Q: The target is the UPF0223 protein H1Z91_10450 from Bacillota: MQEYQYPLDLDWTTDEMVIVMKMWEDLERANEKGINNEAFLKTYQQFKTVVKSIGEEKRLGREFEKASGYSLYRTVQQAKKNPNKNLRMNG

The starting binder is a nanobody: QGQLVESGGGLVQPGGSLRLSCADAGDISGSLFLAWYRQAPGKERELVARIRIFGYTNYADFVKGRFTISRDNAKSTLYLQMNSLKPEDTAMYYCARLRGYTTRPSAIAYWGQGTRVTVSA

Modelled complex:
Amino acid sequence: MQEYQYPLDLDWTTDEMVIVMKMWEDLERANEKGINNEAFLKTYQQFKTVVKSIGEEKRLGREFEKASGYSLYRTVQQAKKNPNKNLRMNG
Amino acid sequence: QGQLVESGGGLVQPGGSLRLSCADAGDISGSLFLAWYRQAPGKERELVARIRIFGYTNYADFVKGRFTISRDNAKSTLYLQMNSLKPEDTAMYYCARLRGYTTRPSAIAYWGQGTRVTVSA
Repeated sequence: MQEYQYPLDLDWTTDEMVIVMKMWEDLERANEKGINNEAFLKTYQQFKTVVKSIGEEKRLGREFEKASGYSLYRTVQQAKKNPNKNLRMNG
Repeated sequence: QGQLVESGGGLVQPGGSLRLSCADAGDISGSLFLAWYRQAPGKERELVARIRIFGYTNYADFVKGRFTISRDNAKSTLYLQMNSLKPEDTAMYYCARLRGYTTRPSAIAYWGQGTRVTVSA
């Protein structure tokens, strides 16, 4: 099991932090045990309500990928291809 | 800051079961990452299981479906249900709380004193 820190922003409210932490947890699921694509995309849509700019999303996604090896961008793109299937990204 | 107290260890025969508990007066319900570690005599402390705030769990390969980690936020308690115990599971078992938003066991982790599990004929 890998060790790393989840990206965070101290300016987030408690509710915003919870939403973003769910995104990171589901990104781990998608890249490890697997997750339903529709559920993953629902989490992603909630994440976008907190992280509204594409620039900030890319920055956070790169930070998480540097730490974990898991790409938010690639995982989202794969989930969108087959929304009615389960997603499990290969390591 | 909360004191982690493990309980539920003991002596069991191979194939037996134990349920370990870890209580924390303060912080367990708010912790993003909770874990069980174990240390057998002469070995390094090793991760057994980890649970995240939204229920995503990971298990070491040696668990092979025999153990279940769970958390009860209402009781501020972490559990490890251990079934089909083997002599190789003999160890001190520790619960751990990782501070902040990190999965690093080398980060500032808060450890309990441990509970001994002995599996022998």

How does it sit?

A: The structures and binding effects are all computed and would need experiments to confirm them. Numbering is sequential along each chain, not by an antibody scheme.

The binder's CDR2 loop lies on a helical surface, where Arg52, Phe54 and Tyr56 surround target Glu25. CDR3 follows the target's N-terminal loop, pairing backbones with Tyr4 and Tyr6.

Q: The first round makes Thr57Ser and Pro105Val. Binder Thr57 hydrogen-bonds to target Lys33, and Pro105 rests on target Glu3. How does binding change?

A: Predicted binding improves, and this becomes the baseline. Ser57 keeps only the backbone bond to Lys33, Val105 grazes Glu3, and binder Arg52 gains packing against target Glu28. That packing may help, but neither edit can be credited alone.

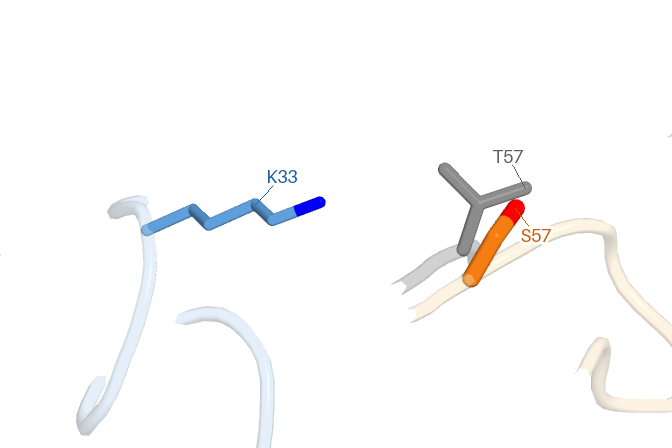
Thr57Ser beside target Lys33, with the old side chain gray, the new one orange and the target blue. Dashes in these pictures mark polar contacts in a single prediction; the text goes by what most predictions agree on, which may be fewer bonds.

Q: Binder Leu32 touches target Met21, while Arg52 contacts target Tyr6, Glu25 and Glu28. Would Leu32Ile with Arg52Ser strengthen the grip?

A: No, the modelled grip weakens. Ile32 only brushes Met21, and Ser52 bonds to Glu25 alone. Losing arginine's salt bridge to Glu28 probably contributes.

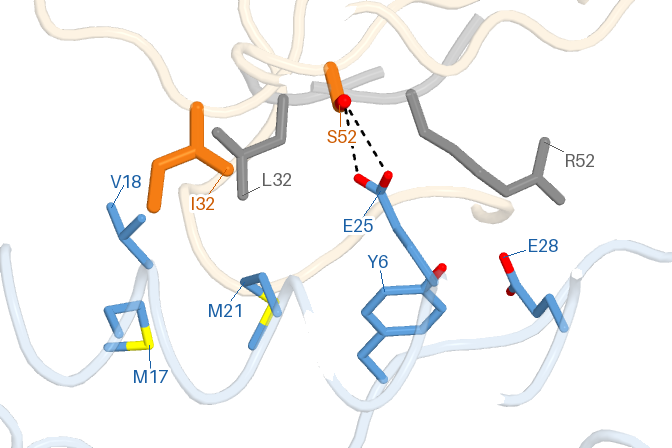
Arg52Ser and Leu32Ile with target Tyr6, Met21, Glu25 and Glu28.

Q: Binder Asn58 leans on target Met1, which Tyr59 grazes. Is binding up, down or flat after Asn58Leu and Tyr59Val?

A: Down, in the prediction. Leu58 still meets Met1, but Val59 has no steady contact. The binder shifts and its Tyr101 loses the backbone bond to target Tyr6, so the cost may be indirect.

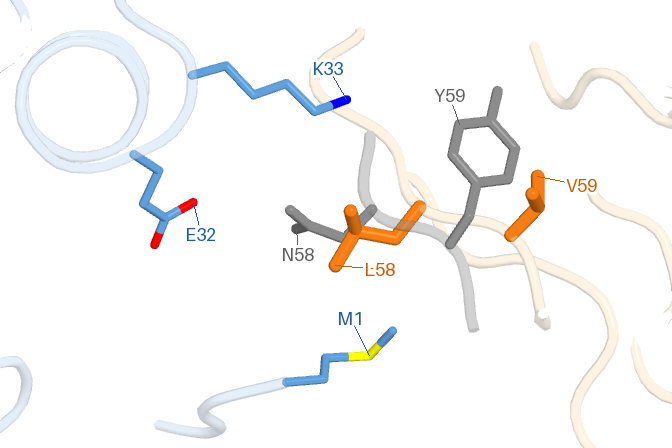
Asn58Leu and Tyr59Val with target Met1, Glu32 and Lys33.

Q: Binder Arg50 touches target Met1 and Gln2, and Tyr56 spans target Glu25, Glu28, Arg29, Glu32 and Lys33. Would Arg50Trp with Tyr56Trp be preferred over the baseline?

A: No, the baseline is predicted to bind far better. No reliable pose emerges. Perhaps one or both bulky indoles fit poorly where the old side chains make hydrogen bonds.

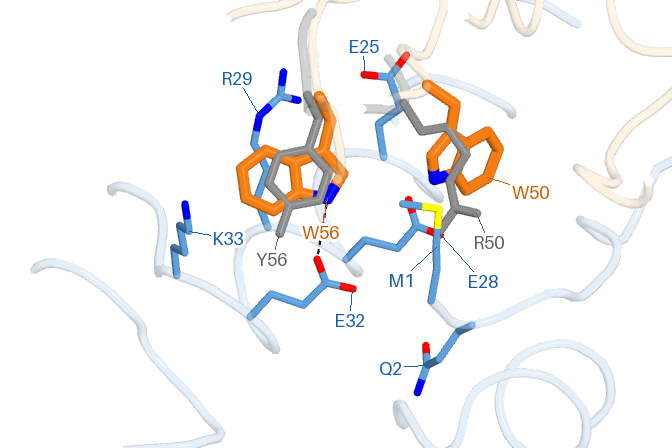
Tyr56Trp and Arg50Trp with target residues including Met1, Gln2, Glu25 and Glu32.

Q: Binder Tyr101 bonds to target Tyr6 and contacts Leu8, Met17 and Met21, while Thr103 bonds to target Tyr4. What affinity change is expected from Tyr101Trp with Thr103Ser?

A: A predicted decrease. Trp101 pairs backbones with Tyr4 and packs against it, while Ser103 bonds to target Glu3. CDR3 seems to slip along the target loop, though either edit could carry the cost.

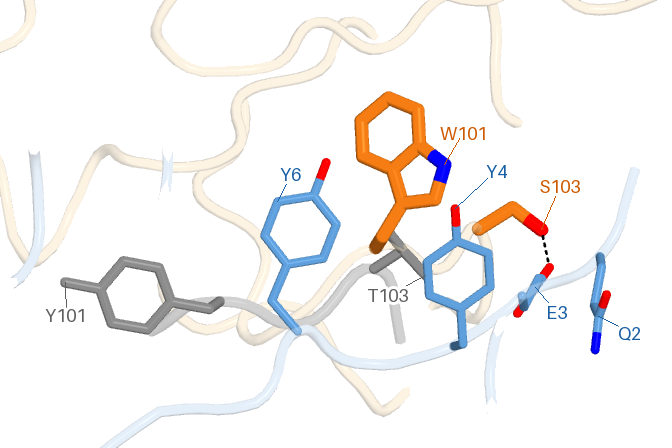
Tyr101Trp and Thr103Ser with target Gln2, Glu3, Tyr4 and Tyr6, the old binder overlaid on the new pose.

Q: What do Tyr56Ser and Tyr101Trp do, replacing the binder's rings at target Glu32 and Met21 respectively?

A: They erode predicted binding. The pose moves, Trp101 again meets target Tyr4, and Ser56 bonds to target Glu25 and Arg29. Serine likely covers too little of the helix.

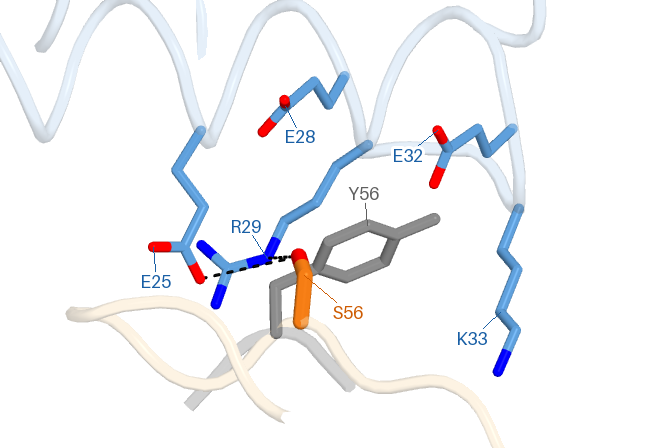
Tyr56Ser with target Glu25, Glu28, Arg29, Glu32 and Lys33.

Q: With binder Tyr56 on that helix and Thr103 paired to target Tyr4, would Tyr56Arg and Thr103Tyr tighten the hold?

A: No, the computed hold is far weaker, with no dependable pose. Arginine might seem suited to the target's glutamates, but losing the flat ring, crowding position 103, or both may outweigh that.

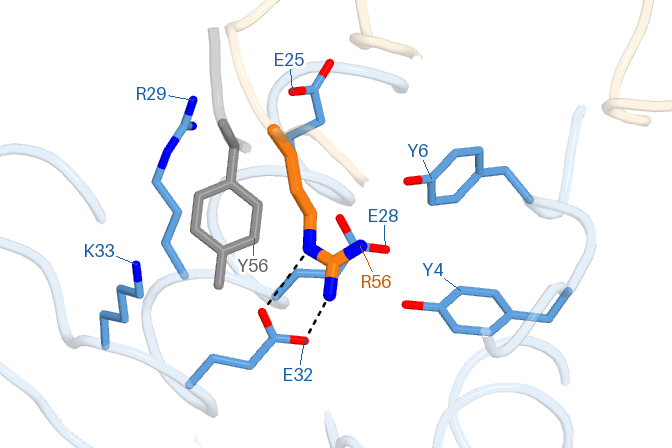
Tyr56Arg with target residues including Glu25, Glu28 and Glu32.

Q: Binder Arg52 bridges to target Glu28, and Ser57's backbone bonds to target Lys33. Up, down or flat after Arg52Ser and Ser57Lys?

A: Predicted binding is sharply down, and the placement is uncertain. Removing a salt bridge while adding positive charge near Lys33 is a plausible cause.

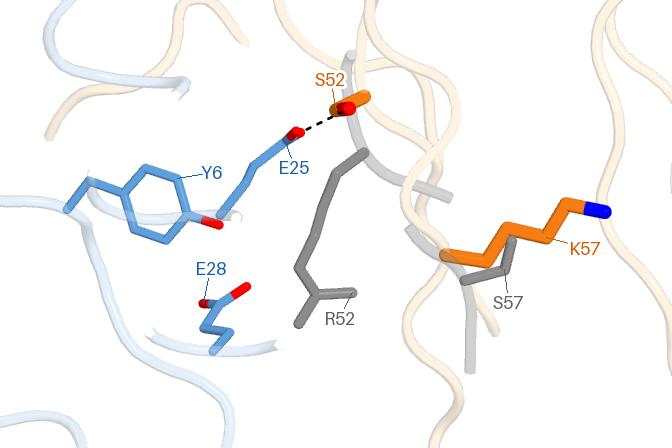
Arg52Ser and Ser57Lys with target Tyr6, Glu25 and Glu28.

Q: Would Tyr56Ser alone, removing the ring that stretches from target Glu25 to Lys33, beat the baseline?

A: No, the baseline is expected to bind far better, and the variant finds no convincing pose. This isolates binder Tyr56, whose ring packing and hydrogen bond to target Glu32 probably anchor CDR2.

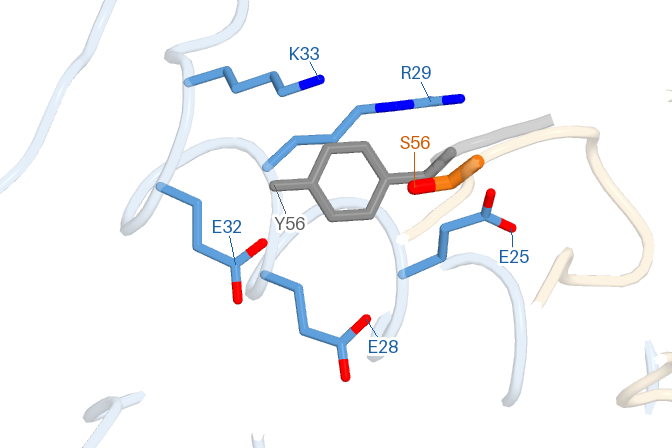
Tyr56Ser beside target Glu25, Glu28, Arg29, Glu32 and Lys33.

Q: Binder Ile53 hardly reaches target Glu25, and Tyr101 meets target Tyr6, Leu8, Met17 and Met21. How should affinity move with Ile53Leu and Tyr101Trp?

A: A large increase is predicted, and both edits join the baseline. Leu53 settles against target Val18 and Met21, Trp101 pairs with target Tyr4, and binder Thr102 and Thr103 bond to target Glu3. Leucine's shape likely suits that hydrophobic patch. Trp101's earlier losses in other pairings point toward Leu53, but neither edit is isolated.

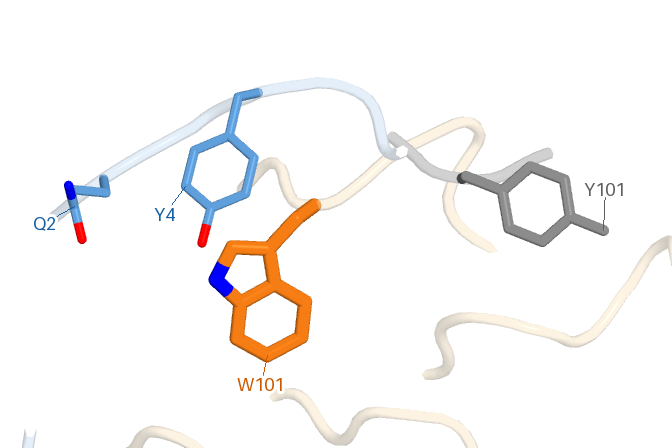
Tyr101Trp with target Gln2 and Tyr4, the old binder overlaid on the new pose.

Q: Binder Tyr56 still spans the helix, and Gly100 skims target Tyr4 and Gln5. How do Tyr56Ser and Gly100Leu affect binding?

A: They reduce it in the model. Leu100 lies against Tyr4 and Gln5, but Ser56 reaches only target Glu25 and Arg29. The added packing apparently cannot replace the ring.

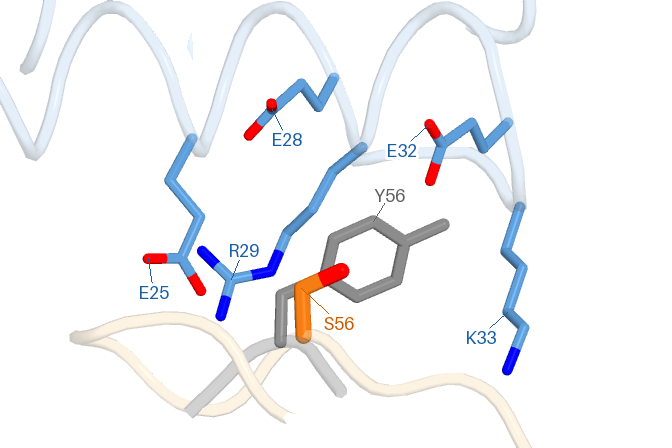
Tyr56Ser among target Glu25, Glu28, Arg29, Glu32 and Lys33.

Q: Would the grip strengthen with Tyr56Ser at the helix plus Thr102Ser, where the binder's threonine bonds to target Glu3?

A: No, it is predicted to weaken greatly, leaving no trustworthy pose. Losing Tyr56 could suffice, so this says little about Ser102.

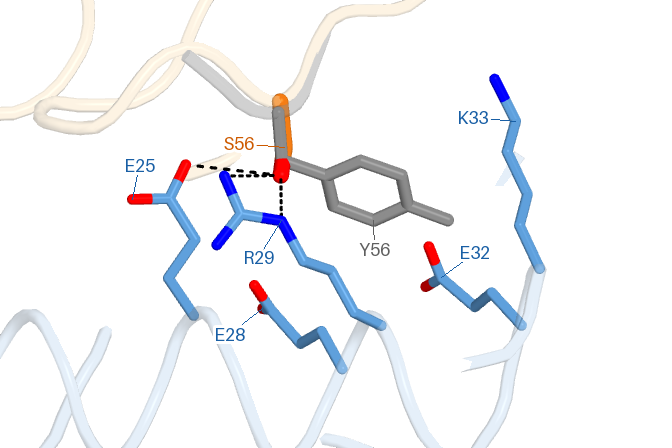
Tyr56Ser near target Glu25, Glu28, Arg29, Glu32 and Lys33.

Q: Binder Arg52 holds target Tyr6, Glu25 and Glu28, and Trp101 holds target Tyr4. Which way does binding go with Arg52Ile and Trp101Asn?

A: Far down, by prediction, with no settled pose. Giving up a salt bridge and aromatic packing together probably loosens both loops.

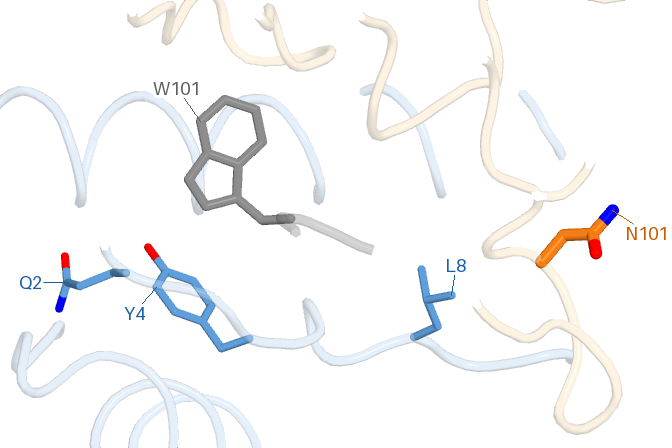
Trp101Asn with target Gln2, Tyr4 and Leu8, the variant overlaid on the earlier design's pose.

Q: Binder Asn58 now lacks a steady target contact. Would Asn58Asp be preferred?

A: Yes, it is predicted to bind better and becomes the baseline. Asp58 rests against target Met1, while binder Arg50 loses that contact. The negative charge may suit the target's amino terminus, though the contacts alone don't explain the gain.

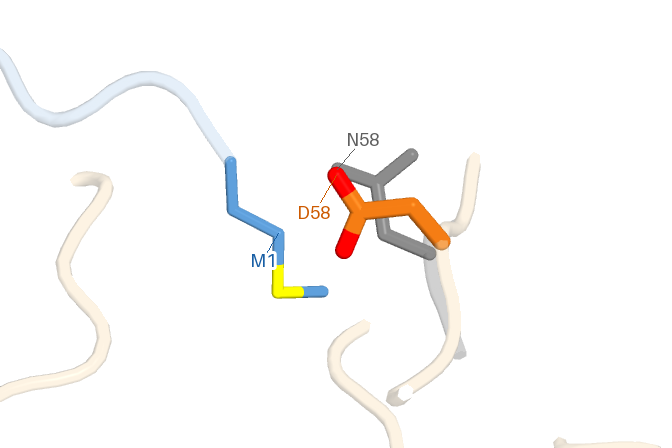
Asn58Asp beside target Met1.

Q: Binder Gly55's backbone bonds to target Glu25, and Asp58 touches target Met1. What affinity change is expected from Gly55Met with Asp58Ser?

A: A large predicted decrease, without a credible pose. The CDR2 turn may need glycine's flexibility, and losing aspartate could add to the cost.

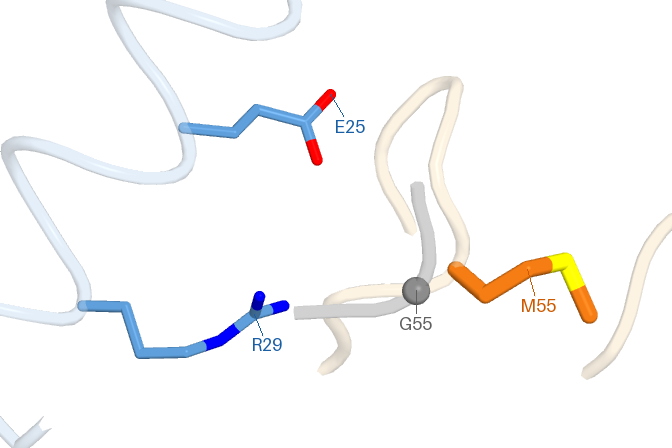
Gly55Met with target Glu25 and Arg29.

Q: Binder Gly100 skims target Tyr4 and Gln5, while Thr103 touches target Met1 and bonds to Glu3. What do Gly100Phe and Thr103Ser do?

A: They lower modelled binding. Phe100 packs against Gln5, but Ser103 scarcely reaches Met1 or Glu3. Threonine's methyl group may help seat the loop, though phenylalanine could also be responsible.

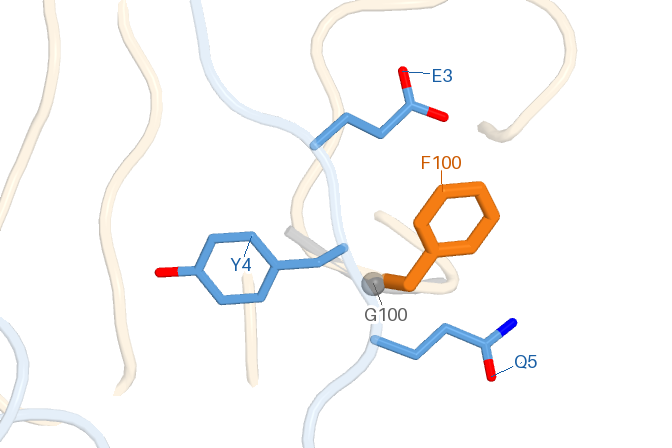
Gly100Phe with target Glu3, Tyr4 and Gln5.

Q: Which design is best overall?

A: The one carrying Ile53Leu, Thr57Ser, Asn58Asp, Tyr101Trp and Pro105Val. It has a confidently modelled interface and is predicted to bind far better than the start.

Its sequence is: QGQLVESGGGLVQPGGSLRLSCADAGDISGSLFLAWYRQAPGKERELVARIRLFGYSDYADFVKGRFTISRDNAKSTLYLQMNSLKPEDTAMYYCARLRGWTTRVSAIAYWGQGTRVTVSA

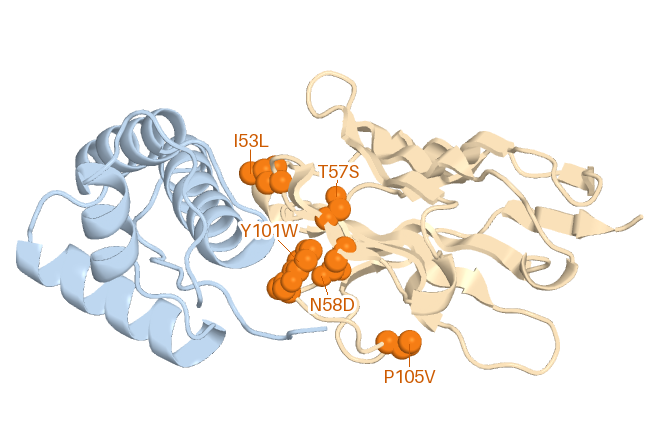
The whole final complex, target pale blue and binder pale orange, with side chains that differ from the start as orange spheres.

Q: What does this target want from a binder?

A: Along the helix, the predictions favor binder Tyr56 lying across the long charged side chains, Arg52 pairing with target Glu28, and hydrophobic Leu53 and Phe54 around target Val18. At the target's N-terminal loop, they favor binder Asp58 beside Met1 and, in the company of Leu53, aromatic Trp101 on Tyr4, with Thr102 and Thr103 hydrogen-bonding to Glu3.

They most clearly disfavor shrinking binder Tyr56 to serine. Replacing Arg50, Arg52, Gly55 or Thr103, or enlarging Gly100, also looks risky, though that evidence comes only from paired edits.